# Designing a minibinder for an ASCH domain-containing protein

Target sequence: MTDHRDSPERNAMTDDTEDLQDTYPGAGTFRFGDTPELCQYLIGLVRQRKKTATCGAAADFADDPDSMPVVGRCDIAANWDGTPALVIRTTKVQQIRFCDVTEEMALAEGANDSLLGWRKDHKAYFKRNGGFDPEMMLVFEHFTLVEDLAGREL

Starting minibinder: KDKEKDEKKKGMSKEEKEEEKEELEELIKEFKEELDKLKKSGSHKELRRFLMRMRNRLRAIFFRYLGNRISHKKDNAIKDFVMSFLR

The predicted pose of the binder on its target:
Amino acid sequence: MTDHRDSPERNAMTDDTEDLQDTYPGAGTFRFGDTPELCQYLIGLVRQRKKTATCGAAADFADDPDSMPVVGRCDIAANWDGTPALVIRTTKVQQIRFCDVTEEMALAEGANDSLLGWRKDHKAYFKRNGGFDPEMMLVFEHFTLVEDLAGREL
Amino acid sequence: KDKEKDEKKKGMSKEEKEEEKEELEELIKEFKEELDKLKKSGSHKELRRFLMRMRNRLRAIFFRYLGNRISHKKDNAIKDFVMSFLR
Repeated sequence: MTDHRDSPERNAMTDDTEDLQDTYPGAGTFRFGDTPELCQYLIGLVRQRKKTATCGAAADFADDPDSMPVVGRCDIAANWDGTPALVIRTTKVQQIRFCDVTEEMALAEGANDSLLGWRKDHKAYFKRNGGFDPEMMLVFEHFTLVEDLAGREL
Repeated sequence: KDKEKDEKKKGMSKEEKEEEKEELEELIKEFKEELDKLKKSGSHKELRRFLMRMRNRLRAIFFRYLGNRISHKKDNAIKDFVMSFLR
């Protein structure tokens, strides 16, 4: 006799974060953007399959180098409140100067229609987050969406 | 030398550091109050659920200090810390 005691609704009170580390071994957690509104907007672009890349200042990895993206590794994107939102898998990583980012790369980030728009937004972003220099090194990663965690009970 | 850049390279201004300290103090107070309530209630399931919620909140706070990424090792350390209060 089998029943459906494994249904997701019956497990709604379990620790979903603990389950994710079992399901995605080695995953770290990260956040898009630096405000609640930007964070949730960028998560939405990933859900829509419009955003397939992200970047950050290479200097930001100095304190936690194990957080550097690794091709093939899954990582968890968090909502602004820290709850898990998405699982992504890194498909390409490059270190590149801000000034050398191409329009193809800029468009893959999903939030801008042009390289000029990407530069304007990211210059402003880096100025408010540690400083901006057009020759600053970025860690630029491409990824695929593995799981939208909105379908899981948290 | 840009004084604003130097302060941002050090992380936060004096006012921003004081604001973060106040926010952390409020979180600690909320944590202690709720933990005291759940210890009185005795529900292991409710306590575990609360601790996992606190893991999420600590993760969000750590993004402010550690940048927007936390490695697997550091995320596990946050989990281990909050789960230590089950005992």

All structures and changes in binding described here are computed predictions, not measurements.

## R59→Y and R69→L

What follows from replacing arginines in the binder's helix 3 and the loop after it? The variant ranks far worse, and the starting design remains the baseline. Originally, R59 rests against target T29 and hydrogen-bonds to the backbone of G82, while R69 lies against target F30 and F61 and forms a salt bridge with E141. Leucine cannot form that bridge, and tyrosine lacks arginine's flexible reach. No reliable binding arrangement emerges, and either mutation could be responsible.

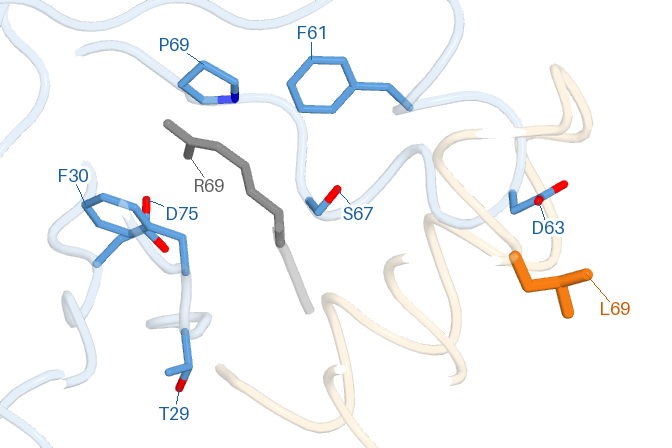
R69→L overlaid on the baseline pose near target F30 and F61, with the old side chain gray, the new one orange and target residues blue. In every panel, a dashed line is a polar contact in that particular model; the text follows the consensus of the predictions, so the two can differ.

## K8→D and R69→S

How does the binder fare with aspartate near its N-terminus and serine at 69? The pair is predicted to be harmless, and the baseline stays. Position 8 has no lasting target contact either way. The short S69 gives up the bridge to target E141 and only grazes F30, F61 and their neighbors. The binder resettles, with its F63 leaving target A78 while F63 and N68 gain hydrogen bonds to target R31, which may compensate.

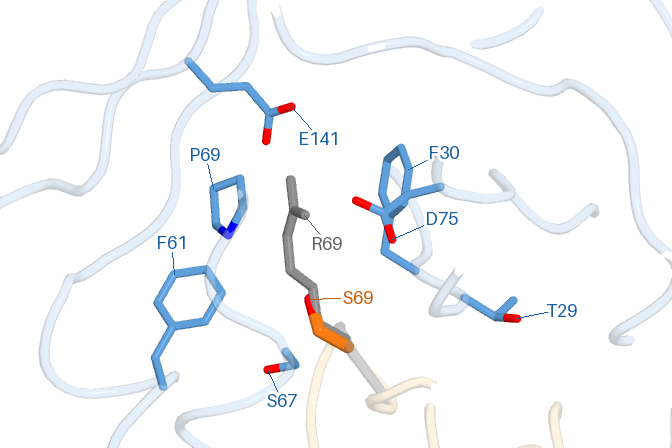
R69→S with target F30, F61 and E141.

## K45→R and R59→Y

What if tyrosine at 59 is paired with another helix 3 mutation? This variant ranks worse and is dropped. R45 merely brushes target D16, where lysine had no steady contact. Y59 loses the hydrogen bond to target G82 and the close fit against T29. The binder moves, and although its D75 gains a bond to the T29 backbone, the losses at 59 probably outweigh it.

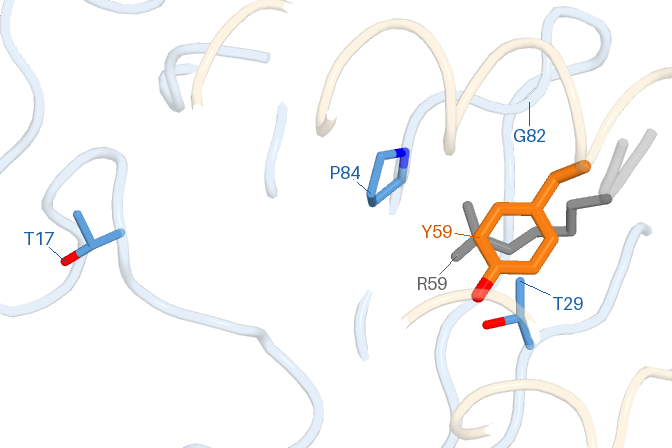
R59→Y with target T29 and G82.

## R57→Q and R59→I

What do glutamine and isoleucine do in helix 3? Together they are predicted to be very harmful, so the baseline stands. The variant has no dependable placement on the target. Binder R57 only skims target D81 in the baseline, making R59 the likelier loss: an isoleucine side chain cannot donate a hydrogen bond to the target's G82 backbone.

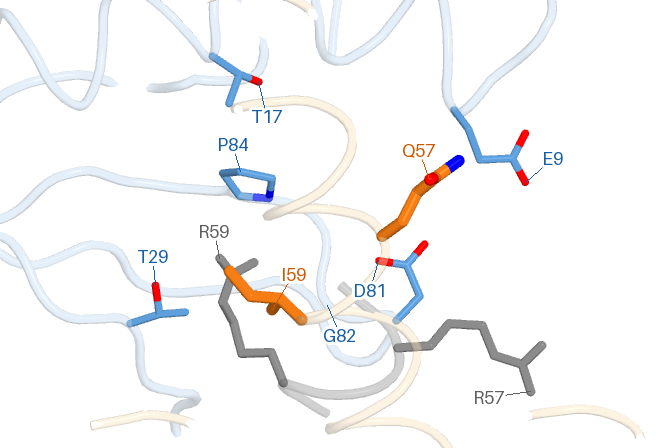
R57→Q and R59→I with target T29, D81 and G82.

## R55→K and S71→A

Does the binder tolerate two chemically modest substitutions? It ranks far worse with them, and neither is kept. In the baseline, helix 3's R55 hydrogen-bonds to target Q21, and loop residue S71 bonds to target D64 while sitting against D66 and S67. Lysine keeps the charge but offers fewer bonding geometries, and alanine removes the hydroxyl. With no trustworthy complex to inspect, the two effects cannot be separated.

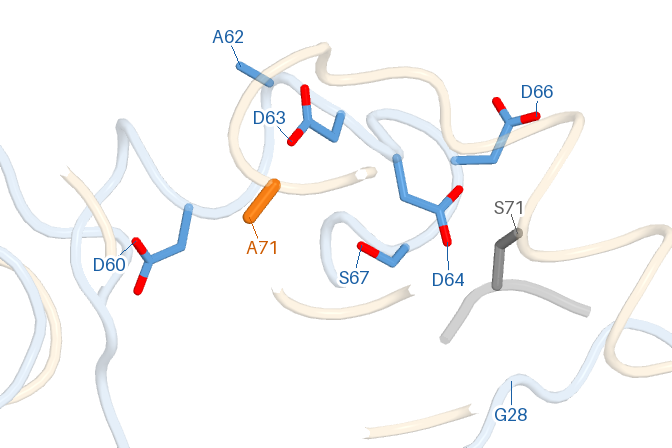
S71→A overlaid on the baseline pose near target D64, D66 and S67.

## H72→N and K74→Q

What happens with two amide side chains in helix 4? The variant ranks better and becomes the baseline, carrying both mutations forward. N72 preserves histidine's fit against target G26 and A27 and its hydrogen bond to the A27 backbone, but no longer leans on Q21. Q74 touches target D64 more lightly than lysine does. As the binder repositions, its R49 gains a salt bridge with target E153 and its D75 a hydrogen bond to Q21. The benefit may come from this new seating, though neither mutation can be credited alone.

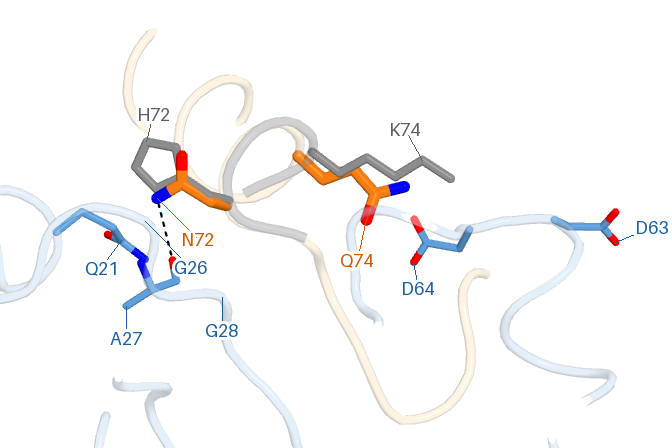
H72→N and K74→Q with target Q21, G26, A27 and D64.

## D2→M and K5→F

Do hydrophobic residues at the binder's N-terminal end matter? They are predicted to be harmless but bring no gain, so they are left out. Neither position holds a steady target contact before or after. Binder R48 loses a hydrogen bond to the target's T17 backbone, with no evident cost.

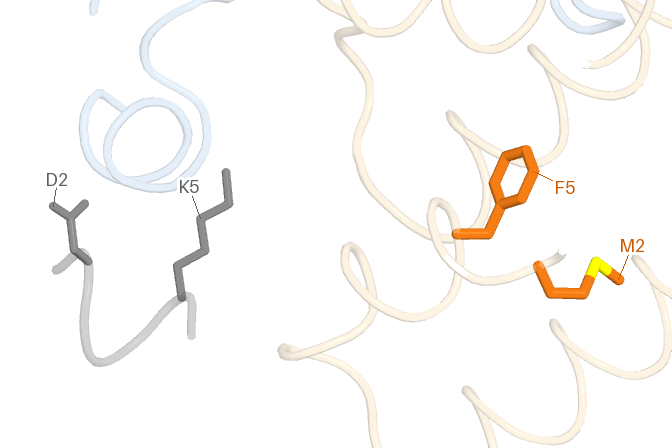
D2→M and K5→F, with the old binder overlaid on the new pose and no target residue close enough to draw.

## D2→M and R59→I

And if methionine at 2 accompanies isoleucine at 59? The result ranks far worse than the baseline and is discarded. No convincing complex forms. Since D2→M is tolerated in the previous variant, the evidence points to R59→I, which removes the side chain that reaches along target T29 to the G82 backbone.

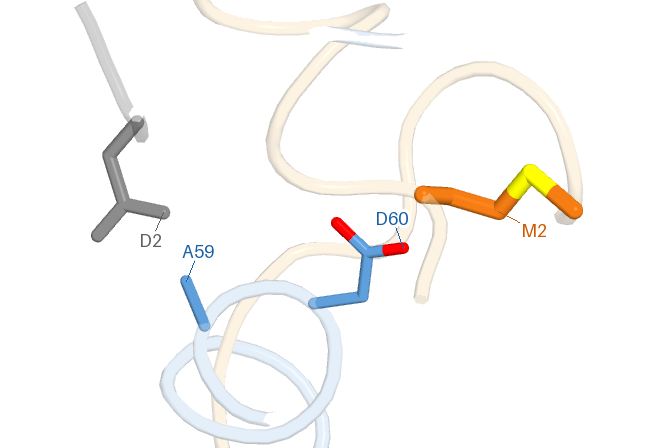
D2→M overlaid on the baseline pose near target A59 and D60.

## K1→M and N76→Q

What comes of changing the first residue and lengthening an amide in helix 4? The ranking is about level, leaving the baseline in place. Position 1 never settles on the target, and Q76 just brushes target Q21, as asparagine does. The binder's placement changes and its D75 loses the hydrogen bond to Q21, suggesting that this bond is dispensable.

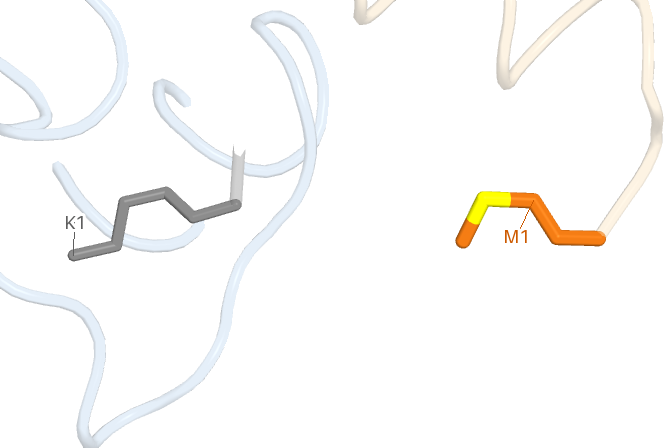
K1→M, with the old binder overlaid on the new pose and no target residue close enough to draw.

## F63→D and I70→Y

How do aspartate in helix 3 and tyrosine in the following loop fare? The combination is predicted to be very harmful and is not adopted. In the baseline, the ring of binder F63 nestles among target T29, F30, R31 and A78, and I70 pairs backbone to backbone with T29. Aspartate would put a charge where a broad nonpolar surface fits, and tyrosine might crowd the backbone pairing. Either could explain why no reliable pose is found.

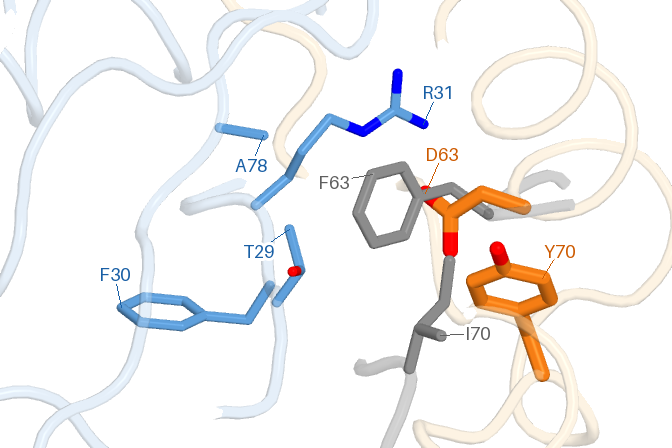
F63→D and I70→Y overlaid on the baseline pose near target T29, F30, R31 and A78.

## E4→D and R69→S

What does serine at 69 do on the current baseline, alongside a helix 1 mutation? This time the variant ranks far worse, and it is set aside. S69 gives up arginine's contacts with target F30, F61, S67 and E141, only grazing T29 and D64. The binder rearranges: D4, unlike E4, engages the target, at H122, and binder D6 meets target K51 and T54. Meanwhile binder R49, R55 and N56 lose their links to target E153, Q21 and G82, respectively. Because R69→S is tolerated earlier, its cost may depend on the surrounding design, or E4→D may contribute.

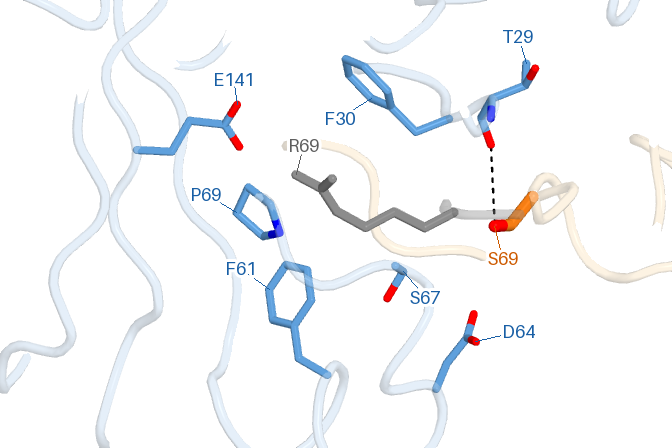
R69→S with target F30, F61, S67 and E141.

## R49→V and R59→T

What is the effect of short, branched side chains in helix 3? Great harm is predicted, and the baseline is unchanged. Valine cannot reproduce binder R49's salt bridge with target E153, and threonine is probably too short to reach target G82 as R59 does. The variant finds no credible position on the target, and both losses may play a part.

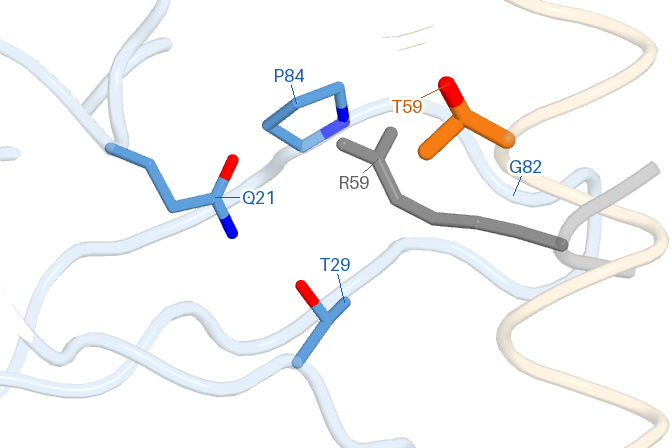
R59→T overlaid on the baseline pose near target T29 and G82.

## M52→F and D75→E

What about an aromatic ring in helix 3 and a longer acid in helix 4? The pair is predicted to be helpful, and both mutations enter the baseline. Whereas M52 only brushes target L154, F52 lies against target T17, E18 and D19. E75 retains the hydrogen bond to target T29 and still rests on Q21, though without bonding to it. Binder F63 gains a backbone hydrogen bond to target R31, while R55, A60 and R69 lose interactions with target Q21, D81 and F30, respectively. The ring's broader contact is a plausible source of the gain, but it is not tested alone.

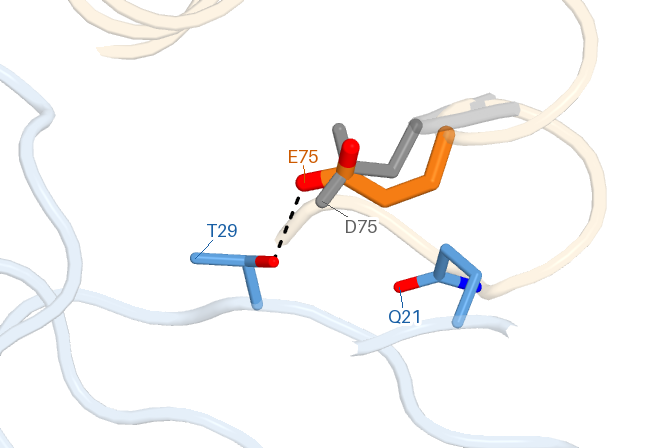
D75→E with target Q21 and T29.

## I70→L and E75→V

How does the binder respond to leucine in the loop and valine in helix 4? It ranks far worse, so the baseline holds. No dependable complex is modelled. Both original residues engage target T29, I70 through backbone pairing and close packing, E75 through a hydrogen bond. Valine cannot make that side-chain bond, and leucine's different branching may disturb the fit.

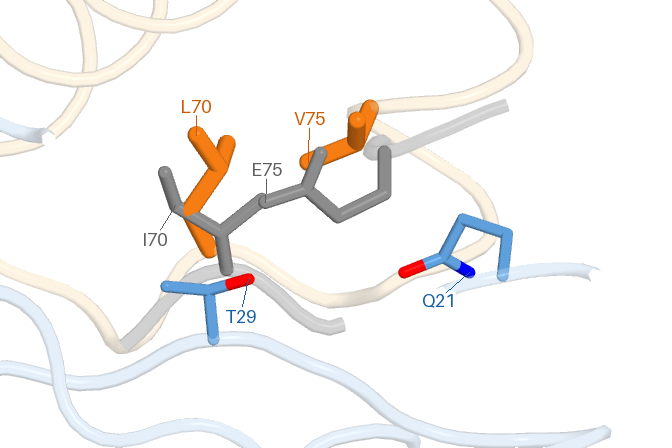
I70→L and E75→V overlaid on the baseline pose near target Q21 and T29.

## N56→Y and E75→V

What if valine at 75 comes with tyrosine in helix 3? This pairing is predicted to be very harmful and is not kept. Y56 spreads over target G82, T83, P84 and L154 but loses asparagine's hydrogen bond to the L154 backbone. V75 stays against target Q21 without bonding to T29. In the altered pose, binder A60, R69 and K79 gain packing, but R48 loses its bond to target T17, and R59 lets go of T29 and G82. The added packing apparently cannot replace those polar anchors.

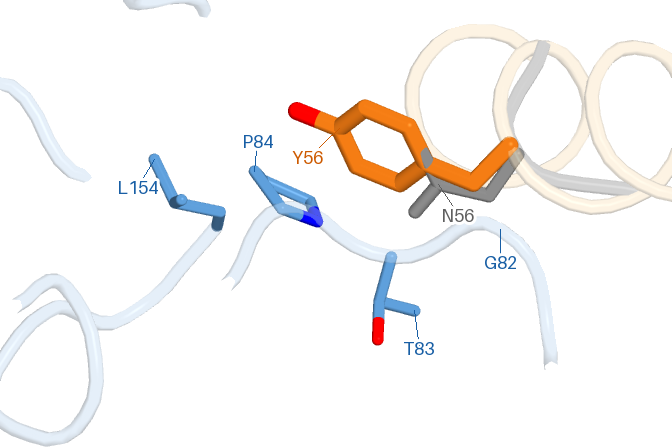
N56→Y with target G82, T83, P84 and L154.

## What the predictions favor

The best design ranks better than the start and has a confidently predicted interface. It carries M52→F, H72→N, K74→Q and D75→E.

Its sequence: KDKEKDEKKKGMSKEEKEEEKEELEELIKEFKEELDKLKKSGSHKELRRFLFRMRNRLRAIFFRYLGNRISNKQENAIKDFVMSFLR

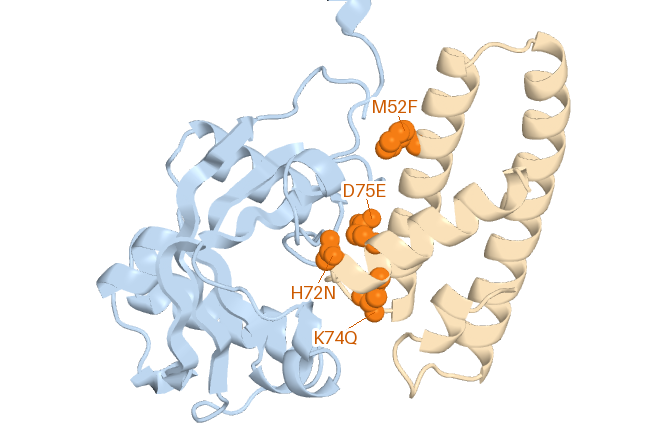
The final complex, with the target pale blue, the binder pale orange and side chains that differ from the start as orange spheres.

The predictions favor a binder that surrounds target T29. Arginine at binder position 59 lies along it and bonds to the G82 backbone, and every variant with tyrosine, isoleucine or threonine there ranks lower. Phenylalanine at 63 covers the target's T29, F30, R31 and A78, while N68 and I70 pair with the backbone of R31 and T29. An acid at 75 also bonds to T29, and both variants with valine there rank far worse.

Around this center, the favored design places an aromatic ring at 52 against target T17 to D19, and asparagines at 56 and 72 that bond to the backbone of target L154 and A27. Positive side chains meet the target's acids: R49 pairs with E153, and R55 and K79 with D19. In the binder's loop, R69 and S71 are the safer choices, against target F61, D66 and S67.

Mutations near the binder's N-terminus bring no predicted gain. The changes to avoid are those that trade hydrogen-bonding side chains for nonpolar ones at the interface, or alter the shape of F63 and I70. Since all mutations come in pairs, these preferences are inferences, best supported at position 59.